# Antibody Fv design against a DUF982 domain-containing protein

The target is a DUF982 domain-containing protein from Phyllobacteriaceae.

Target sequence: MTATNVQFPEPVVLRTGDRVLEIRDAMQAAQTLAEAWPATRGKWYHAANRACRSAVRGETSPQLARNMFVQAVDESRLGA

Starting Fv, numbered sequentially along each chain: VH: EVQLVESGGGLVQPGGSLRLSCAASGFTLSRYDIHWVRQAPGKGLEWVGWILLIMGDTDYADSVKGRFTISADTSKNTAYLQMNSLRAEDTAVYYCARQGFGLPYWGQGTLVTVSS VL: DIQMTQSPSSLSASVGDRVTITCRASQDIDDYLAWYQQKPGKAPKLLIYSADTLQSGVPSRFSGSGSGTDFTLTISSLQPEDFATYYCQQDYTIRLTFGQGTKVEIK

Predicted structure:
């Protein structure tokens, strides 16, 4: 199974503890949501998961995926 | 290569305490969701708790809340499960697992037996 | 917490049989459903994640389907190494929950 590496138009910057991470594509975003996300996982967390996974499959645009991911970042207060 | 190794299991009396370790290699433990999952002999899998150390977040199953504490030591790349006020129903093999999509990485497990 | 109910609890099958195991969630969990295989004395092994996506290295005779509350694991042609216990698990919430398991035994 081949994942499509769908680049975001601009990176999304996260602050995790004392580190800053740049999330540059929908696959990286989907992996971050799955592997390491704070306790606050509401509607935007789930919307971002769906959008990023769909973008990886080529079913939606990377811009839409980025917009949903930014909402999840805001919901969980991970913005830099 | 991602590896997790549990240790510290053994025989303990009811009301006793025990600390389990989950030593990680091939990744920085503090940056990933780490779960503890247990399995009583002949029974199914039961989630125990979770830590994301870089965020300082934990959560626990109701059956262990108040008795078990999950922590981690970044310098040793190791997570811990502190088990207090142990009961016979806590007898199980205890696994640590790193989350991905699902739980793709598990340790081999360590047996805890709580018996008079 | 989200309860996961597997059916059946056990089944007997012959090599070459098609095996179907079902899992029901007590609420909508989208596609946040994983399937595991476990053999005695071993840790669980991830087979399927996101309801229908095959984990790397898992044979293609394993497949998953479903979304929402009803999910299915299918083994298209059972092999001798597939006699094991299978668990479903939701990761919709942090508080992960597992089905009670389905033991697949040789007939």
């Amino acid at each position: 199974m081949t994942a499509t590496n769908v680049q975001f138009p601009e990176p999304v910057v996260l602050r995790t503890g004392d580190r800053v991470l740049e999330i540059r594509d929908a696959m990286q975003a989907a992996q971050t949501l799955a592997e390491a996300w704070p306790a606050t996982r509401g509607k935007w967390y789930h919307a971002a998961n769906r959008a990023c996974r769909s973008a990886v499959r080529g079913e939606t645009s990377p811009q839409l995926a980025r917009n949903m991911f930014v909402q999840a970042v805001d919901e969980s207060r991970l913005g830099a | 290569e991602v590896q997790l190794v549990e240790s510290g299991g053994g025989l303990v009396q009811p009301g006793g305490s025990l600390r389990l370790s989950c030593a990680a290699s091939g990744f920085t433990l503090s940056r990933y969701d780490i779960h503890w999952v247990r399995q009583a002999p002949g029974k199914g899998l039961e989630w125990v708790g979770w830590i994301l150390l870089i965020m300082g977040d934990t959560d626990y199953a109701d059956s262990v809340k108040g008795r078990f504490t999950i922590s981690a030591d970044t310098s040793k790349n190791t997570a811990y499960l502190q088990m207090n006020s142990l009961r016979a129903e806590d007898t199980a093999v205890y696994y640590c697992a790193r989350q991905g999509f699902g739980l793709p990485y598990w340790g081999q497990g360590t047996l805890v037996t709580v018996s008079s | 917490d989200i309860q996961m109910t597997q059916s059946p609890s056990s089944l007997s099958a012959s090599v070459g049989d098609r095996v179907t195991i079902t899992c029901r969630a007590s609420q909508d969990i989208d596609d946040y459903l994983a399937w595991y295989q476990q053999k005695p004395g071993k840790a669980p092994k991830l087979l399927i994640y996101s309801a229908d996506t095959l984990q790397s290295g898992v044979p293609s005779r394993f497949s998953g389907s479903g979304s929402g509350t009803d999910f299915t694991l299918t083994i298209s042609s059972l092999q001798p190494e597939d006699f094991a216990t299978y668990y479903c698990q939701q990761d919709y919430t942090i508080r992960l929950t597992f089905g009670q398991g389905t033991k697949v035994e040789i007939k």

All structures and binding changes described here are computational predictions, not experimental observations.

## 1. Heavy Q99K

The edit heavy Q99K, in CDR-H3, is computed to be favorable. The glutamine only grazes target A34 and E35, whereas the lysine hydrogen-bonds to the backbone of A34. Its longer, flexible side chain probably helps it reach the carbonyl, a good partner for a positively charged donor. This candidate becomes the parent sequence.

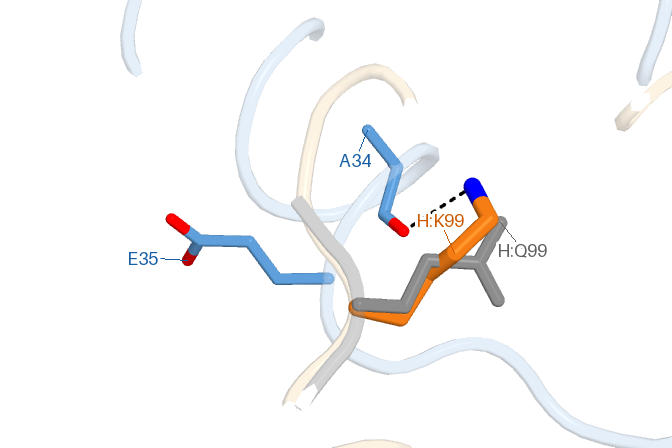
Heavy Q99K near target A34 and E35, with the old side chain in gray, the new one in orange and target residues in blue. Throughout, dashed lines are the polar contacts of just the one model drawn; some don't hold up in repeat predictions, and the text doesn't count them.

## 2. Heavy M55Q

In CDR-H2, heavy M55Q is computed to be neutral. The methionine lies against target T16, P38 and L78, and the more polar glutamine keeps only the contact with P38. The wider nonpolar contact therefore seems to contribute little. The parent sequence retains M55.

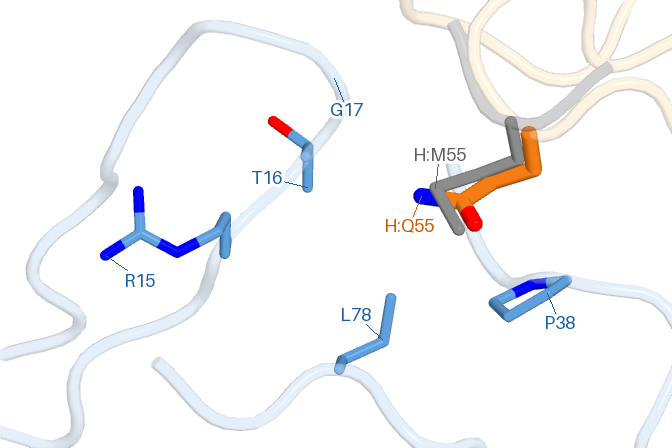
Heavy M55Q with target R15, T16, G17, P38 and L78.

## 3. Heavy Y32E

Heavy Y32E, in CDR-H1, is computed to be strongly unfavorable. The tyrosine rests against E35 on a target helix, but the glutamate candidate cannot be placed reliably on the target, so its contacts are unknown. Loss of the ring is a plausible cause, perhaps compounded by a negative charge beside E35. The edit is dropped.

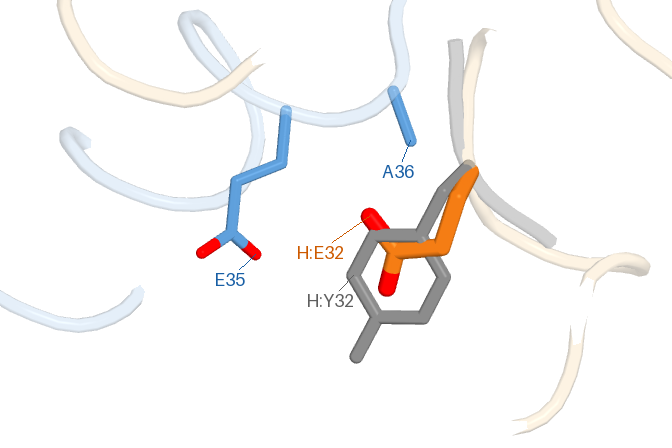
Heavy Y32E laid onto the parent's pose, with target E35 and A36.

## 4. Heavy F101L

The CDR-H3 edit heavy F101L is computed to be unfavorable. The phenylalanine covers the helical target residues A30, Q31, A34 and R53, while leucine reaches only A34. Elsewhere, heavy R31 loses contact with target R19, heavy K99 sits near the similarly charged target R41, and light Y32 settles against target H46. Leucine is hydrophobic but appears too small to replace the broad ring. F101 stays.

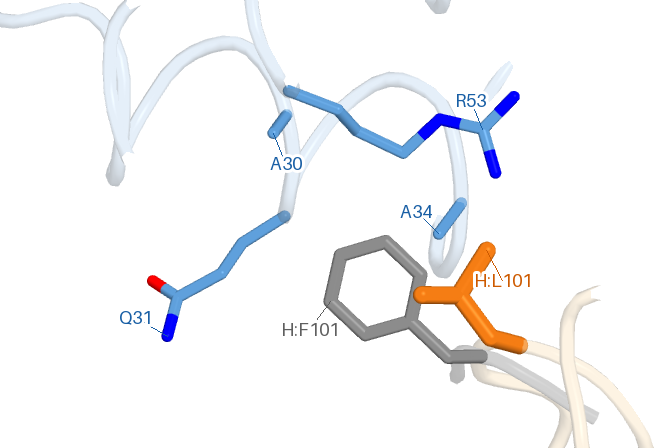
Heavy F101L with target A30, Q31, A34 and R53.

## 5. Heavy Y32Q

Placing glutamine in CDR-H1, as heavy Y32Q, is computed to be highly unfavorable. Tyrosine's close contact with target E35 dwindles to a marginal one. Because glutamine is uncharged, repulsion cannot be the whole explanation at this position, and the lost packing of tyrosine is the likelier common cause. The parent sequence is unchanged.

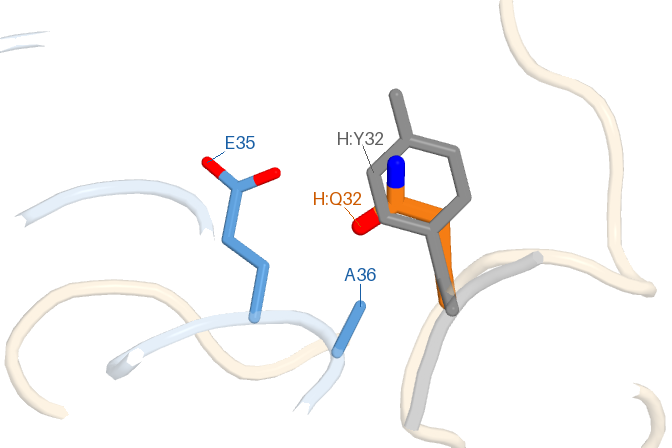
Heavy Y32Q beside target E35 and A36.

## 6. Heavy D57I

Heavy D57I, in CDR-H2, is computed to be very unfavorable. The aspartate touches A39 in a target loop and hydrogen-bonds to its backbone. No dependable binding arrangement emerges for the isoleucine candidate. Its side chain cannot accept a hydrogen bond, which may leave that loop without an anchor. D57 is retained.

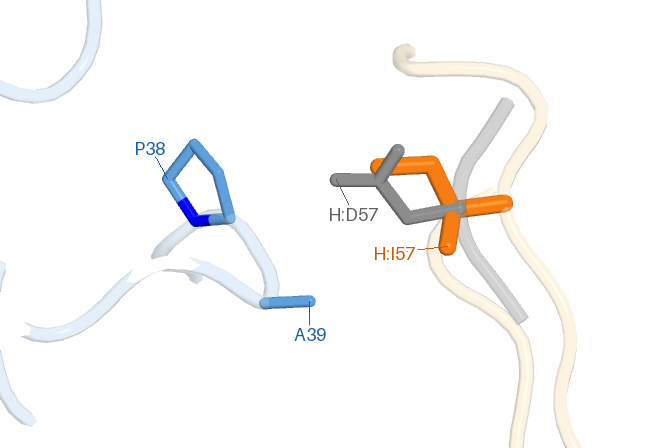
Heavy D57I near target P38 and A39.

## 7. Light Y32E

In CDR-L1, the edit light Y32E is computed to be favorable. The tyrosine hydrogen-bonds to target H46 and N49 and leans against N49. Glutamate gives up these interactions for a salt bridge with target R53. This helix displays both R50 and R53, so an acidic side chain probably complements it better than a neutral ring. The new parent sequence carries heavy Q99K and light Y32E.

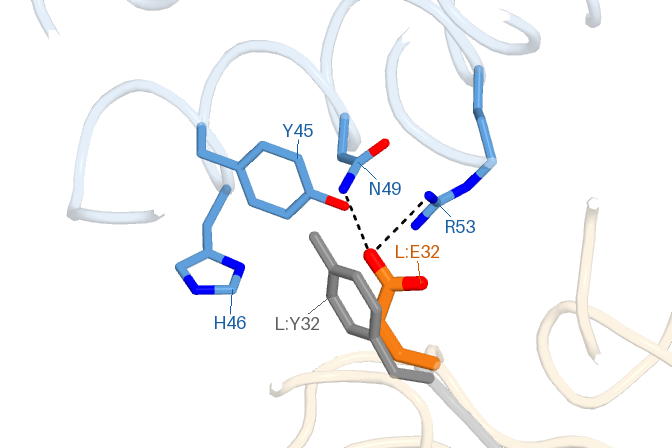
Light Y32E with target Y45, H46, N49 and R53.

## 8. Heavy D57F

For heavy D57F, in CDR-H2, the change is computed to be unfavorable. Phenylalanine preserves the contact that aspartate makes with target P38 in this parent, but loses the hydrogen bond to the A39 backbone. Light E32 gains a hydrogen bond to target H46, and heavy K99 lies close to target R41. Together with the isoleucine result, this suggests that nonpolar bulk cannot replace the hydrogen-bond acceptor. The edit is not kept.

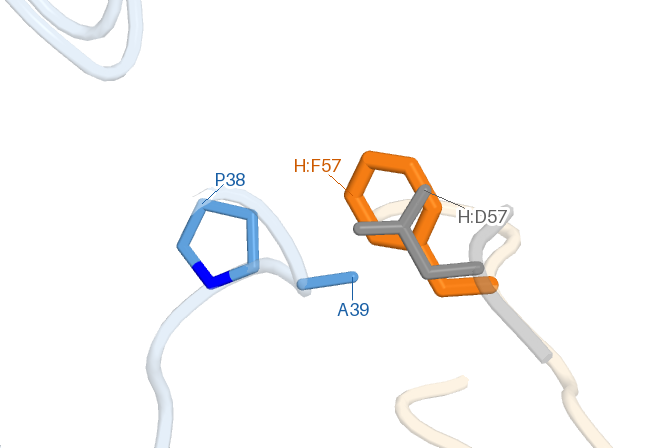
Heavy D57F beside target P38 and A39.

## 9. Heavy K99E

Reversing a CDR-H3 charge with heavy K99E is computed to be strongly unfavorable. The lysine hydrogen-bonds to the backbone of target A34, while the glutamate candidate's position on the target is uncertain. A carboxylate cannot donate that bond and would lie near target E35, either of which could account for the result. K99 remains.

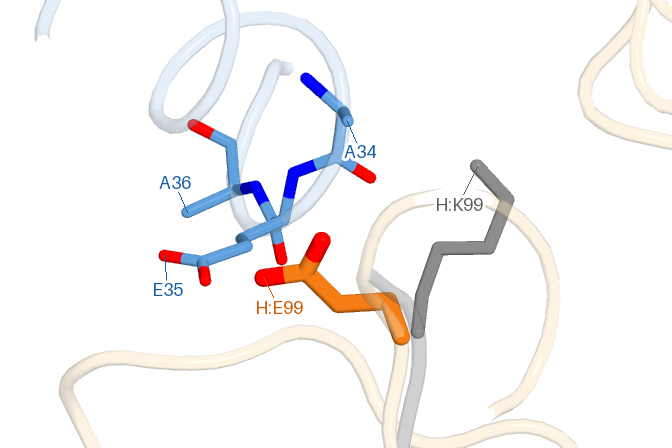
Heavy K99E superimposed on the parent's pose, with target A34, E35 and A36.

## 10. Light D30S

Light D30S, in CDR-L1, is computed to make little difference. The aspartate's salt bridge with target R50 becomes a hydrogen bond from serine. Light E32 also bonds to target H46, and light S50 comes against target R53. These contacts may compensate, or the salt bridge may simply be worth little. The parent sequence keeps D30.

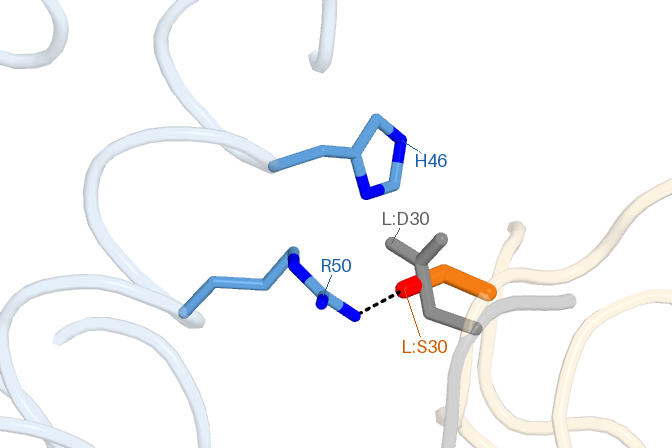
Light D30S near target H46 and R50.

## 11. Light Y92S

The CDR-L3 edit light Y92S is computed to be neutral. Tyrosine sits against target H46, whereas the small serine only brushes Y45 and H46, and light E32 picks up a hydrogen bond to H46. The ring appears dispensable in this parent, but the edit offers no advantage and is not carried forward.

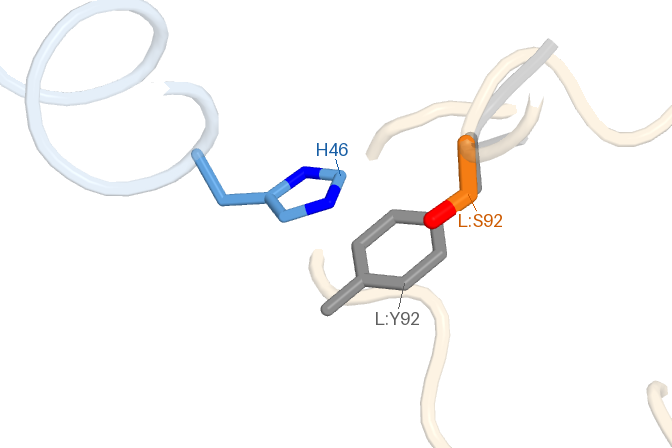
Light Y92S beside target H46.

## 12. Light D30I

With light D30I, in CDR-L1, the effect is computed to be negligible. Isoleucine removes the salt bridge with target R50 and makes only glancing contact with H46 and R50. Light E32 again bonds to H46, and heavy K99 lies near target R41. Since polar and nonpolar replacements are both tolerated, the salt bridge probably adds little, as is common for solvent-exposed charge pairs. The parent sequence stands.

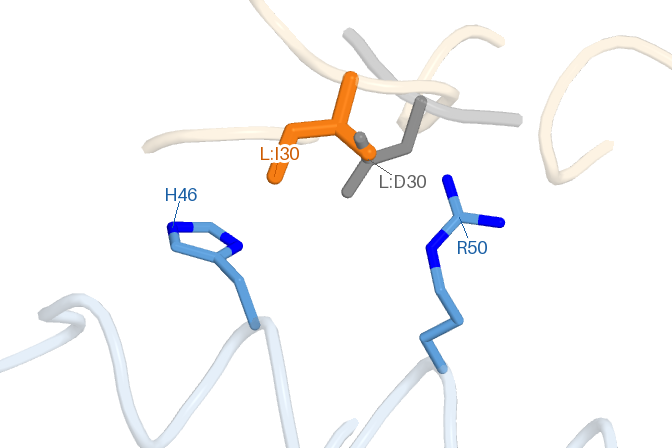
Light D30I with target H46 and R50.

## 13. Heavy F101R

Heavy F101R, in CDR-H3, is computed to be highly unfavorable. In this parent the phenylalanine covers target A30, Q31 and A34. Arginine loses that packing and brings a positive charge close to target R53, while the salt bridge between heavy R98 and target E35 disappears. Repulsion and disruption of the neighboring contact probably add to the cost of removing the ring. The edit is discarded.

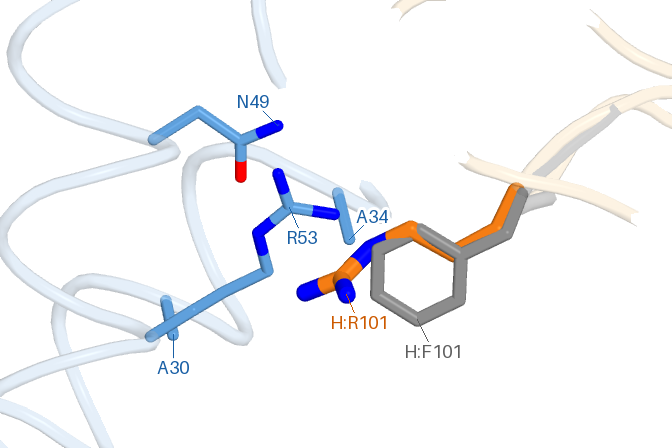
Heavy F101R, with the parent laid onto the new pose, and target A30, A34, N49 and R53.

## 14. Heavy F101S

At the same CDR-H3 position, heavy F101S is computed to be unfavorable. Serine scarcely reaches target A34 and leaves A30 and Q31 uncovered. Light S50 gains a hydrogen bond to target R53, and heavy K99 sits near target R41. The leucine, arginine and serine results all suggest that this helical patch needs a broad, uncharged surface. F101 is retained.

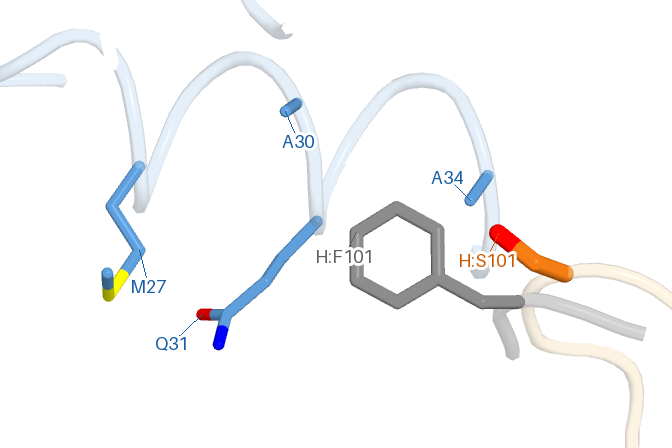
Heavy F101S with target M27, A30, Q31 and A34.

## 15. Heavy Y32W

The edit heavy Y32W, in CDR-H1, is computed to be strongly unfavorable. Tryptophan rests against target E35 as tyrosine does, and light E32 bonds to target H46. However, heavy R98 loses its salt bridge with E35, and heavy M55 loses contact with target P38. The larger ring may displace its neighbors. Taken with glutamate and glutamine, this points to a need for tyrosine's particular size and shape. Heavy Y32 stays.

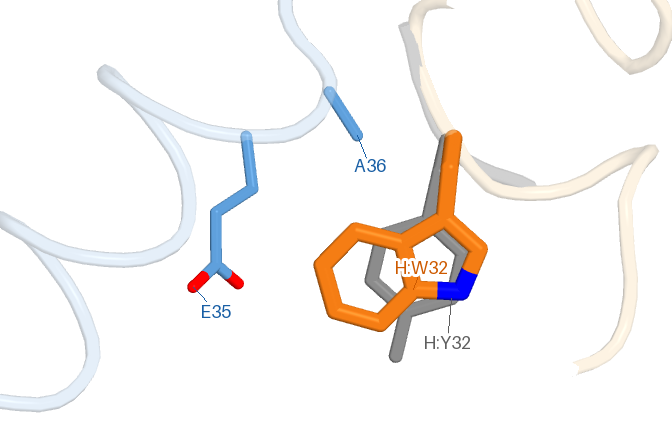
Heavy Y32W near target E35 and A36.

## 16. Heavy R31N

In CDR-H1, heavy R31N is computed to be neutral. The arginine lies against R19 on a target strand, placing like charges together. Asparagine keeps the contact without the charge, so any repulsion in the parent is probably weak or offset by packing. The edit is not adopted.

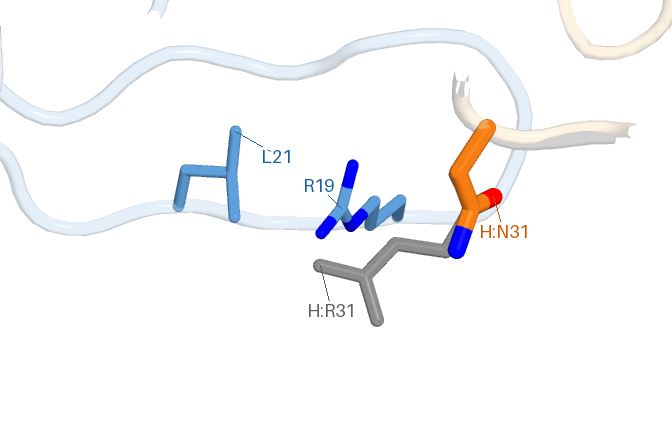
Heavy R31N with target R19 and L21.

## 17. Heavy D33K

The CDR-H1 charge reversal heavy D33K is computed to be favorable. Both residues touch target E35 and share a backbone-to-backbone hydrogen bond with it. Lysine adds contact with target A36, but replaces the salt bridge to target R41 with a pairing of like charges. Elsewhere, light Y92 gains a backbone hydrogen bond to R41, light E32 bonds to target H46, and light S50 meets target R53, while heavy L52 loses contact with target W37.

The added packing and the rearrangement around R41 may outweigh the lost salt bridge, although the contacts do not settle the cause. This candidate becomes the parent sequence.

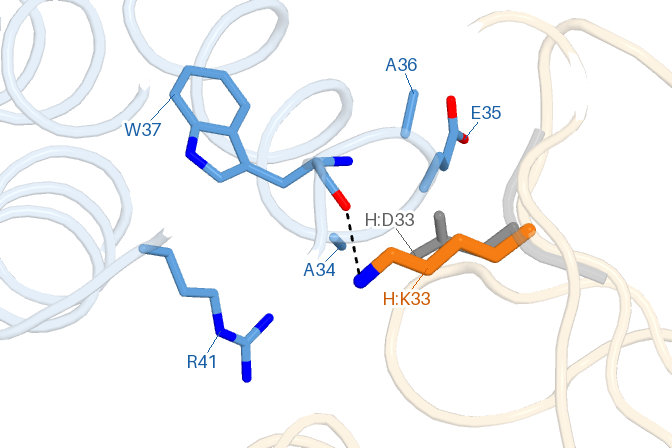
Heavy D33K with target A34, E35, A36, W37 and R41.

## 18. Light I94L

Light I94L, in CDR-L3, is computed to be unfavorable. Isoleucine and leucine both lie against target A39 and R41, so the contacts do not explain the difference. The branching of isoleucine may suit the local shape better. The parent sequence keeps I94.

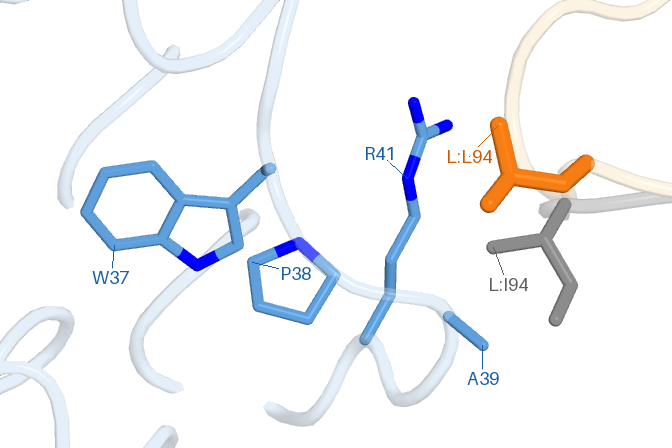
Light I94L with target W37, P38, A39 and R41.

## Final design and what the predictions favor

The best design combines heavy Q99K, light Y32E and heavy D33K. It is computed to be much more favorable than the starting Fv, and its interface is predicted with confidence.

Final sequence: VH: EVQLVESGGGLVQPGGSLRLSCAASGFTLSRYKIHWVRQAPGKGLEWVGWILLIMGDTDYADSVKGRFTISADTSKNTAYLQMNSLRAEDTAVYYCARKGFGLPYWGQGTLVTVSS VL: DIQMTQSPSSLSASVGDRVTITCRASQDIDDELAWYQQKPGKAPKLLIYSADTLQSGVPSRFSGSGSGTDFTLTISSLQPEDFATYYCQQDYTIRLTFGQGTKVEIK

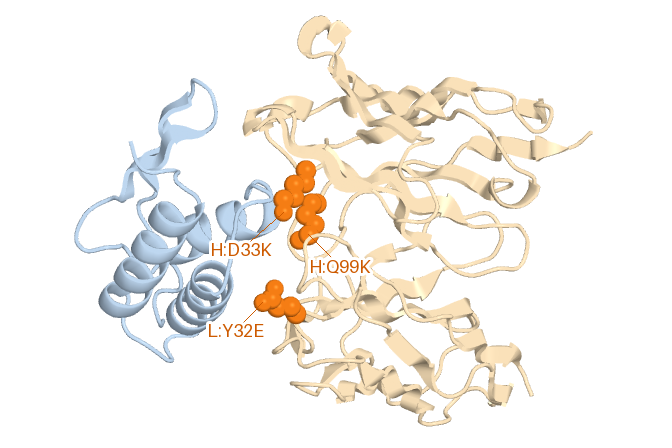
The final complex, with the target in pale blue, the binder in pale orange and the side chains that differ from the start as orange spheres.

The predictions favor close heavy-chain complementarity to the target segment from A30 to A39. Heavy F101 supplies a broad aromatic face over A30, Q31 and A34, and heavy Y32 provides a ring of suitable size against E35. Lysine is preferred at heavy 99, where it bonds to the A34 backbone, and at heavy 33, where it lies along E35 and A36. Heavy R98, itself untested, pairs with E35. At target A39, the predictions favor a hydrogen-bond acceptor at heavy 57 and isoleucine over leucine at light 94.

The target helix bearing H46, R50, R53 and R57 faces acidic light-chain residues. Glutamate is favored at light 32, although its final modelled partner is H46 rather than R53. In the final complex, light D31 pairs with R53, and light D52 and T53 engage R57, but these positions are untested. Heavy 31 and 55 and light 30 and 92 tolerate the replacements tried, though light Y92 is tested only before it gains its bond to target R41.

The predictions argue against replacing heavy Y32 or F101, placing nonpolar side chains at heavy 57, and above all introducing an acid at heavy 32 or 99 near target E35, or an arginine at heavy 101 near target R53.